The target is a DinB superfamily protein from Phycisphaerae.

Target sequence: MTTKDLLKHNINQAHFIANAYLKDLSDSDLLTRPAPGANHIAWQLGHLIASERQMIEAIGCRMPELPAGFVEKHSKETAASNGPAGFATKSEYLALFARMHEATLRAIDATADADMDRPGPESMRAYAPTVGAIFAMIATHEVMHAGQFAVLRRKLGKPVVI

Starting minibinder: MSDDELDFARFLRRFSRFVRAQYRAANPGSSDAEAERYAEKFFDFSGVDFEAARSLARALRDR

Structure prediction before any mutation:
């Protein structure tokens, strides 16, 4: 198994888990917080989308464009917002999430094996020291949020799916 | 603590433990304090309210 195969395997697994946990959630469920003080799922999805784009562009790979104002709407300043205003529908989030996922896989394929060991962006180097670690971070970050989706599923009485 | 808060706190503790262990494995000779700072930066990047997460983790530990 190559480094690229392992990175793609982990990113595909994380993406599958996240989508499996979201499959039976409604738009209104996305605005429900897993617990007091936790971000609601709509914010978390937008943050996942924006941060994946940010991380992959930071290593020099082109990513799809986001709707105007999307990054600002999914920032720390908006994390406390409870209304639907400015948040997307589930269908819109999942479409953007799929586009980022596909672009990340293409970025892995376009990265030479030797370049995986190049230093990561200086601003991210403390938690992702190399280009390869940026790709690994995509998977870990998605799993972290998928765990919060699982907490919401339990709160809503949804069946266990994985 | 409500059942929702407890469930969320358990997730945060388990995920923090995972991230710190991953850091320590990748950085032999690192300290617990370094691994904790790494986990803090990870949660901050992920948009988790760090003070709320710390309060829940402390409450869970004291149970």
């Amino acid at each position: 198994m190559t480094t690229k195969d392992l990175l793609k395997h982990n990113i595909n697994q994380a993406h599958f888990i996240a989508n499996a946990y979201l499959k039976d959630l409604s738009d209104s469920d996305l605005l429900t917080r897993p617990a007091p003080g936790a971000n609601h799922i709509a914010w978390q999805l937008g943050h996942l989308i924006a941060s994946e784009r940010q991380m992959i562009e930071a290593i020099g790979c082109r990513m799809p464009e986001l709707p105007a104002g999307f990054v600002e709407k999914h920032s720390k300043e908006t994390a406390a917002s409870n209304g639907p205003a400015g948040f997307a529908t589930k269908s819109e989030y999942l479409a953007l999430f799929a586009r980022m996922h596909e672009a990340t896989l293409r970025a892995i394929d376009a990265t030479a094996d030797a370049d995986m060991d190049r230093p990561g962006p200086e601003s991210m180097r403390a938690y992702a020291p190399t280009v390869g670690a940026i790709f690994a971070m995509i998977a870990t970050h998605e799993v972290m949020h998928a765990g919060q989706f699982a907490v919401l599923r339990r709160k809503l009485g949804k069946p266990v799916v994985i | 603590m409500s059942d929702d808060e407890l469930d969320f706190a358990r997730f945060l503790r388990r995920f923090s433990r995972f991230v710190r262990a991953q850091y320590r494995a990748a950085n032999p000779g690192s300290s617990d304090a370094e691994a904790e700072r790494y986990a803090e930066k990870f949660f901050d990047f992920s948009g988790v309210d760090f003070e709320a997460a710390r309060s829940l983790a402390r409450a869970l530990r004291d149970r």

All structures and binding effects described here were computed, not measured.

## Candidate 1: positions 4, 8 and 44

With leucine in place of the binder's Asp4, serine in place of Phe8 and methionine in place of Asp44, computed binding fell sharply, so the starting design remained the baseline. The aspartates had formed salt bridges with target Lys155 and Lys76, while Phe8 had rested against target Ala35, Ala38 and Gln148. No reliable complex emerged to show which loss mattered.

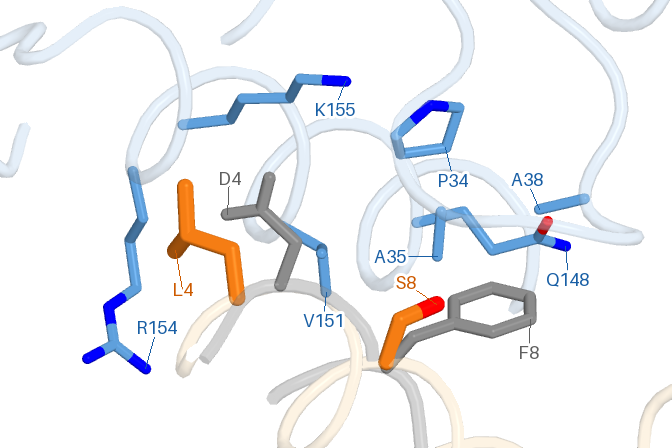
Leucine in place of Asp4 and serine in place of Phe8 near target Ala35, Gln148 and Lys155, with old side chains gray, new ones orange and target residues blue. These views use one predicted model apiece and draw its polar contacts as dashes; the description keeps to bonds found in a majority of the models.

## Candidate 2: position 8

Tyrosine in place of Phe8, in the binder's first helix, raised computed binding greatly and entered the baseline. The ring still met target Ala35, Ala38 and Gln148. A hydroxyl may suit this partly polar patch, but the unchanged contacts did not explain the gain.

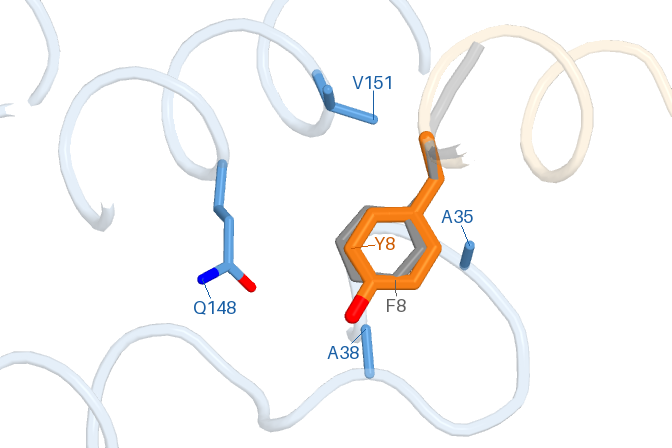
Tyrosine in place of Phe8, beside target Ala35, Ala38 and Gln148.

## Candidate 3: positions 7 and 46

Serine in place of Asp7 and glycine in place of Ser46 sent computed binding up, and both were kept. Position 7 gave up its salt bridge with target Arg154. Ser46 had leaned on target Met144, whereas glycine only grazed it and nearby residues, including His141 and His145. Binder Phe15 gained contact with target Thr140, and binder Phe42 with His141. Removing a side chain perhaps let the second helix settle closer, though neither edit was tested alone.

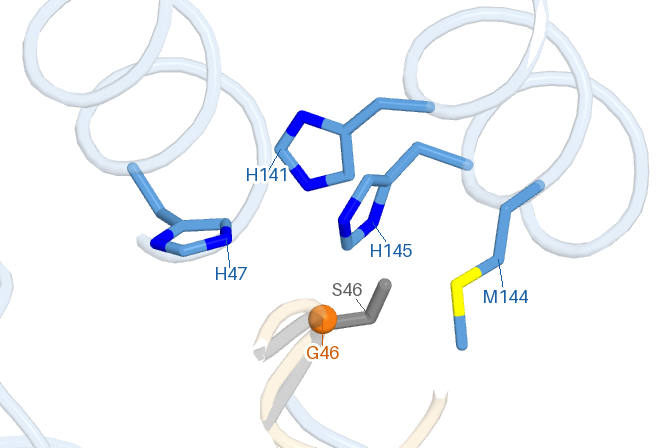
Glycine in place of Ser46, near target His47, His141, Met144 and His145.

## Candidate 4: position 18

Alanine in place of Phe18 drove computed binding far down. The ring had only brushed target Thr140, yet without it binder Phe15, Phe42 and Phe45 lost contact with target Thr140, His141 and Ser51, respectively. Phe18 probably braced the binder's own core.

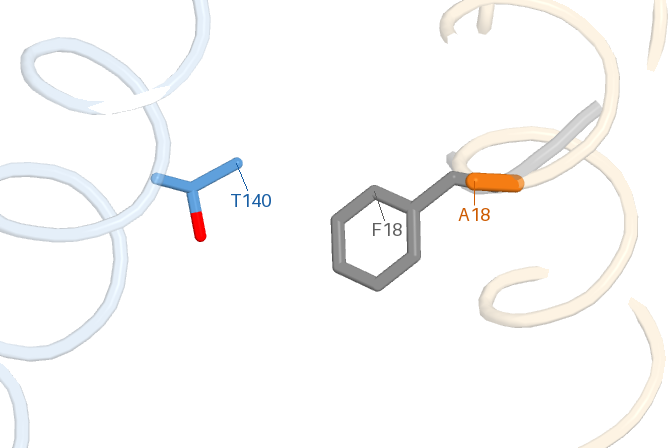
Alanine in place of Phe18, near target Thr140.

## Candidate 5: position 45

Computed binding dropped steeply with glutamine in place of Phe45. From the second helix, the ring had nestled among target Ser51, Met55, Tyr127, Met137 and His141. Glutamine added hydrogen bonds to Tyr127 and, through the backbone, His141, but lost the serine and both methionines. Polar bonds apparently could not replace a well-filled, largely hydrophobic pocket.

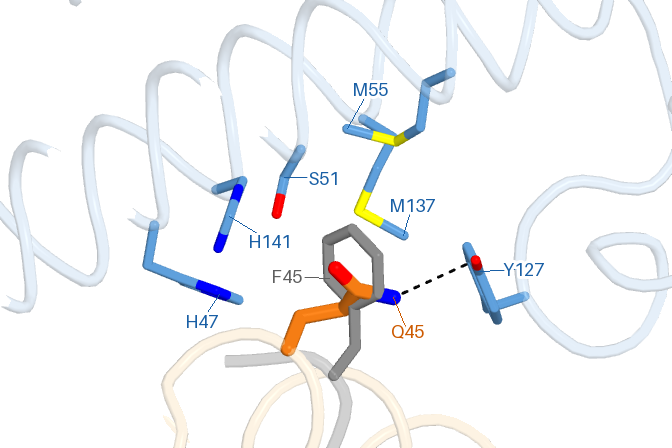
Glutamine in place of Phe45, among target Met55, Tyr127, Met137 and His141.

## Candidate 6: positions 42, 46 and 47

Leucine in place of Phe42, histidine in place of Gly46 and tyrosine in place of Gly47 lowered computed binding greatly, leaving the binder's placement uncertain. Phe42 had covered target Met137, Thr140, His141 and Met144, and Gly47's backbone had hydrogen-bonded to target Asn39. Rings replacing the glycines may have crowded this close approach.

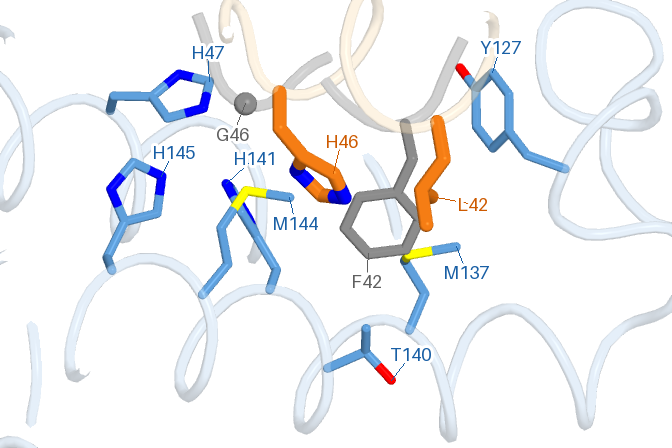
Leucine in place of Phe42 and histidine in place of Gly46, near target His141 and Met144.

## Candidate 7: positions 11, 41 and 46

A large fall in computed binding followed glutamine in place of Phe11, isoleucine in place of Lys41 and threonine in place of Gly46. Phe11 had lain across target Met144, Gly147 and Gln148, and Lys41 against target Ala126 and Tyr127. Losing the ring or crowding position 46 could have hurt, but no dependable structure resulted.

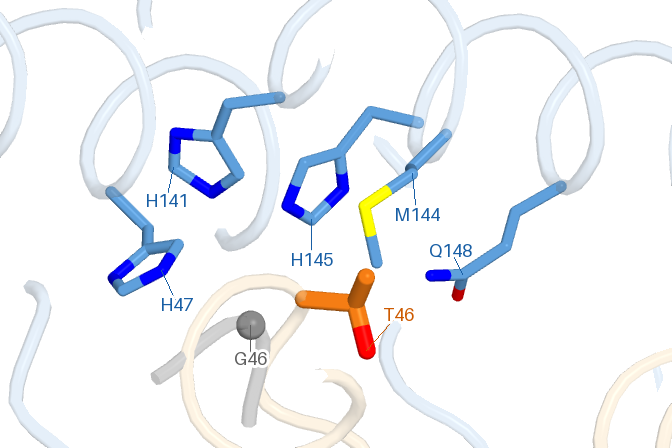
Threonine in place of Gly46, near target His141, Met144 and His145.

## Candidate 8: position 15

Tyrosine in place of Phe15 took computed binding down sharply. It kept contact with target Met144 and traded packing on Thr140 for a hydrogen bond to that residue's backbone, while binder Phe42 lost target His141. Unlike at position 8, the hydroxyl seemed to disturb neighboring packing.

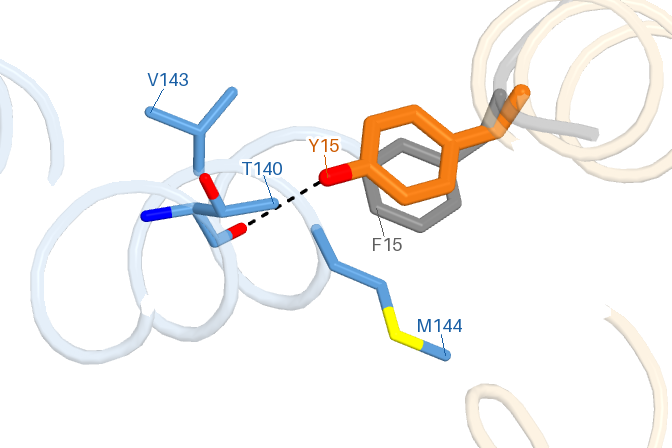
Tyrosine in place of Phe15, beside target Thr140, Val143 and Met144.

## Candidate 9: positions 5, 46 and 48

With aspartate in place of both Glu5 and Gly46, and alanine in place of Val48, computed binding plunged and the complex could not be modelled reliably. Glu5 had touched target Pro36, and Val48 target Met144. Shorter side chains may have lost those contacts, and burying a charge at position 46 could have been costly.

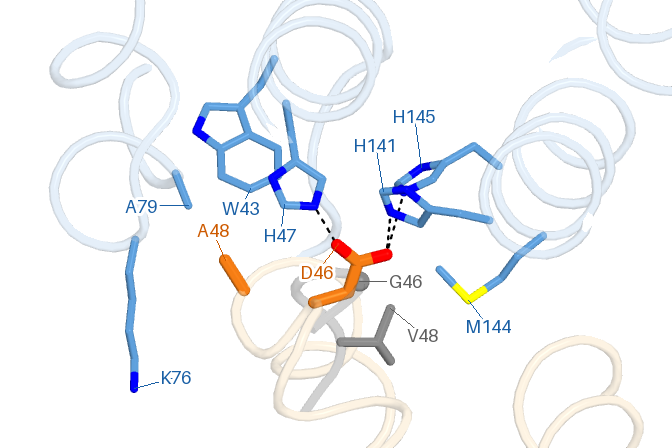
Aspartate in place of Gly46 and alanine in place of Val48, near target Met144 and His145.

## Candidate 10: positions 8, 41 and 42

Valine in place of Tyr8, asparagine in place of Lys41 and lysine in place of Phe42 cut computed binding heavily. No trustworthy arrangement emerged. The edits removed rings from the target's Ala35 and Met137 patches and put a charge by the latter, plausibly undermining both helices' hold.

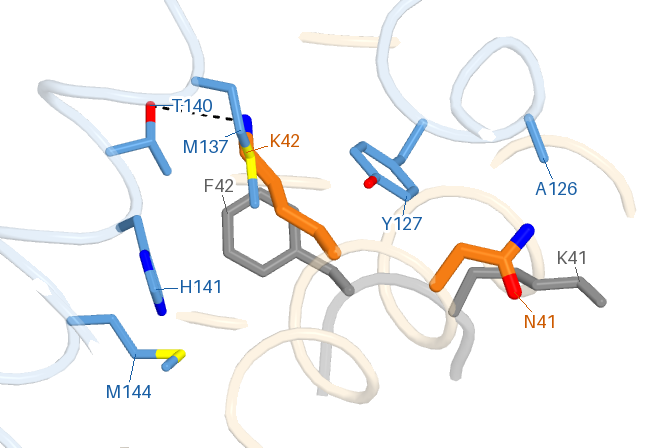
Asparagine in place of Lys41 and lysine in place of Phe42, near target Tyr127 and Met137.

## Candidate 11: positions 4, 5 and 38

Computed binding went far down with serine in place of Asp4, tyrosine in place of Glu5 and histidine in place of Tyr38. Positions 5 and 38 still touched target Pro36 and Tyr127. Serine hydrogen-bonded to the backbone of target Pro34, but the Lys155 salt bridge vanished, as did binder Phe42's contact with target His141. Either loss may have contributed.

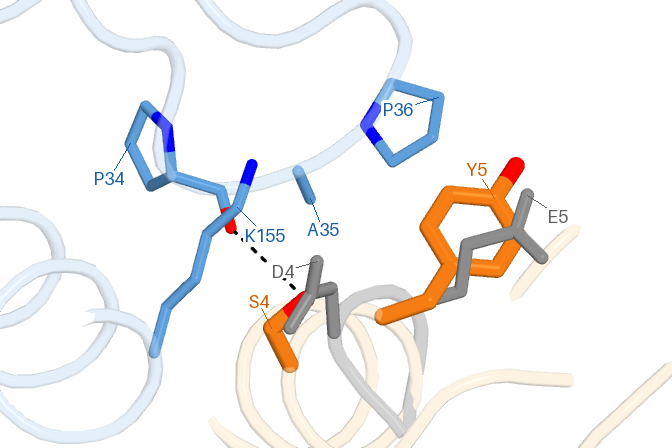
Serine in place of Asp4 and tyrosine in place of Glu5, near target Pro34, Pro36 and Lys155.

## Candidate 12: positions 3, 19 and 48

Arginine in place of Asp3, leucine in place of Val19 and isoleucine in place of Val48 lifted computed binding, and all joined the baseline. Arg3 came just within reach of target Arg154, and Leu19, like valine, skimmed target Thr140, which binder Phe15 no longer packed against. Ile48, in a loop, stayed on target Met144. Larger hydrophobic side chains may have fitted more snugly, but the contacts singled out no cause.

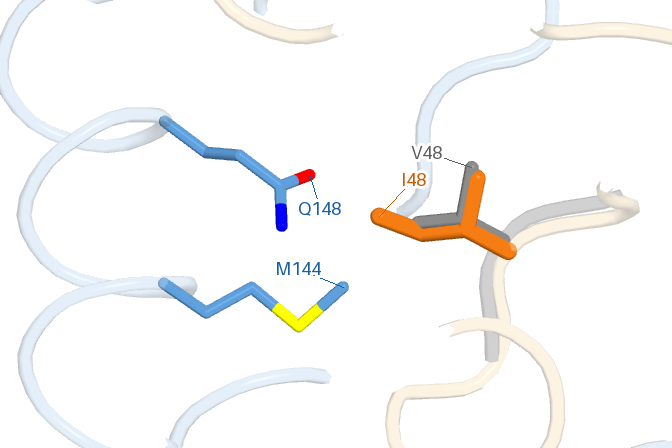
Isoleucine in place of Val48, beside target Met144 and Gln148.

## Candidate 13: positions 5, 44 and 48

Tyrosine in place of Glu5, serine in place of Asp44 and arginine in place of Ile48 brought computed binding down steeply, with no well-defined complex. Serine could not maintain the salt bridge to target Lys76, and arginine was probably a poor partner for the target's hydrophobic Met144.

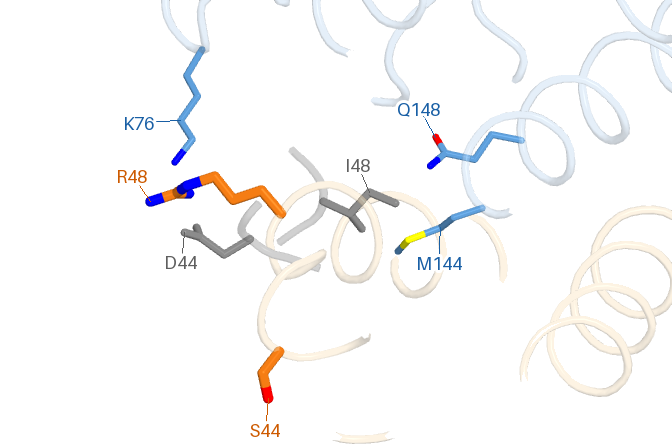
Serine in place of Asp44 and arginine in place of Ile48, near target Lys76 and Met144.

## Candidate 14: positions 20 and 52

Glutamine in place of Arg20 and asparagine in place of Ala52 left computed binding about level, and neither was kept. Both positions lacked lasting target contact before and after, which likely explained the tolerance.

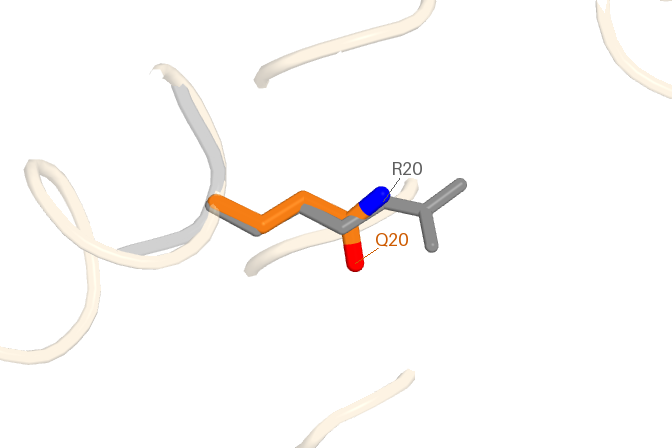
Glutamine in place of Arg20, with no target residue close enough to draw.

## Candidate 15: positions 41 and 52

With arginine in place of Lys41 and asparagine in place of Ala52, computed binding held roughly steady, and the baseline stood. Arginine kept lysine's contact with target Tyr127 and also reached Ala126, while Asn52 stayed clear. Either long, positive side chain seemed adequate here.

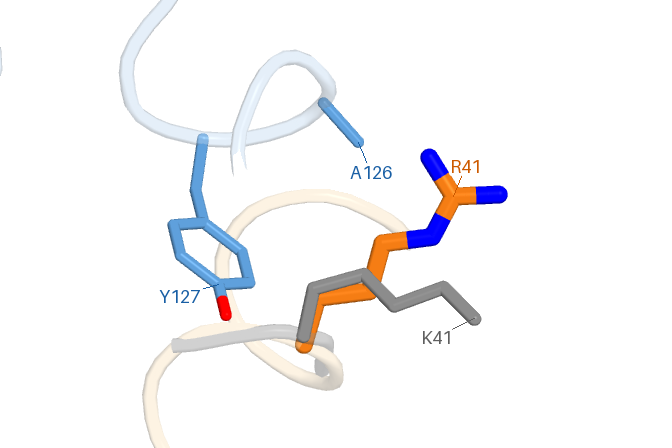
Arginine in place of Lys41, beside target Ala126 and Tyr127.

## Candidate 16: positions 4, 5 and 15

Proline in place of Asp4, asparagine in place of Glu5 and tyrosine in place of Phe15 pushed computed binding far down, leaving the docking unresolved. Proline removed the charge that had paired with target Lys155, though Tyr15 alone had already caused a large drop.

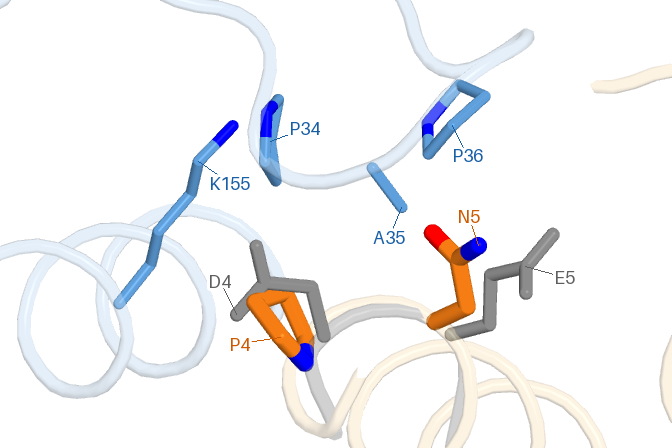
Proline in place of Asp4 and asparagine in place of Glu5, near target Pro36 and Lys155.

## Candidate 17: positions 3, 4 and 42

Computed binding declined with glutamate in place of Arg3, tryptophan in place of Asp4 and threonine in place of Phe42. Glu3 made no lasting contact, and Trp4 touched target Lys155 without a salt bridge. Threonine retained only target Met137, which binder Phe45 lost. Both thinner packing and the missing charge pair may have counted.

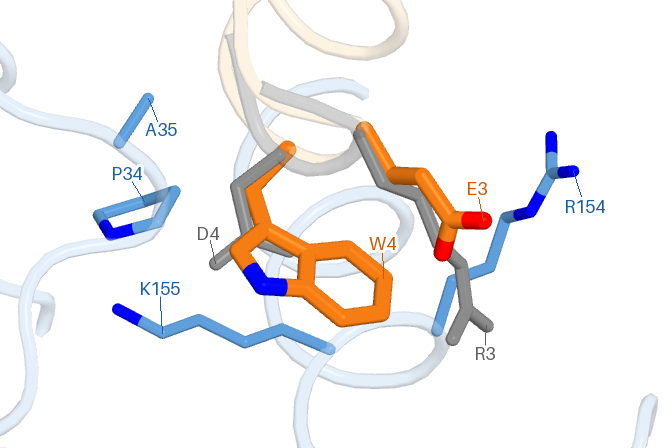
Glutamate in place of Arg3 and tryptophan in place of Asp4, near target Arg154 and Lys155.

## What the predictions favor

Candidate 12 was the best design, with computed binding far above the start and a confidently modelled interface. It carried the edits to Arg3, Ser7, Tyr8, Leu19, Gly46 and Ile48.

Final sequence: MSRDELSYARFLRRFSRFLRAQYRAANPGSSDAEAERYAEKFFDFGGIDFEAARSLARALRDR

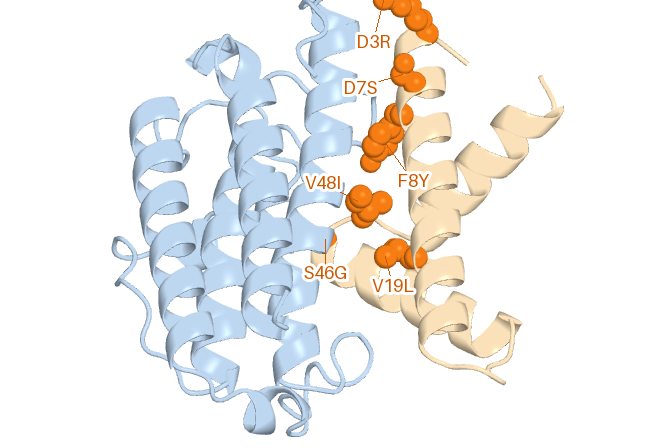
The final complex, with the target pale blue, the binder pale orange and side chains differing from the start as orange spheres.

The predictions favor hydrophobic binder side chains around target Met144: phenylalanines at 11, 15 and 42, and isoleucine at 48. They also favor Phe45 in the target's Met55 and Met137 pocket, Phe18 as likely internal support, and Tyr8 against target Ala35, Ala38 and Gln148.

Evidence from combined edits, and therefore less certain, supports glycines at binder positions 46 and 47, and aspartates at 4 and 44 facing target Lys155 and Lys76. The predictions argue against a hydroxyl at position 15, shrinking Phe18, bulk or charge at 46, and trading buried aromatic packing for hydrogen bonds.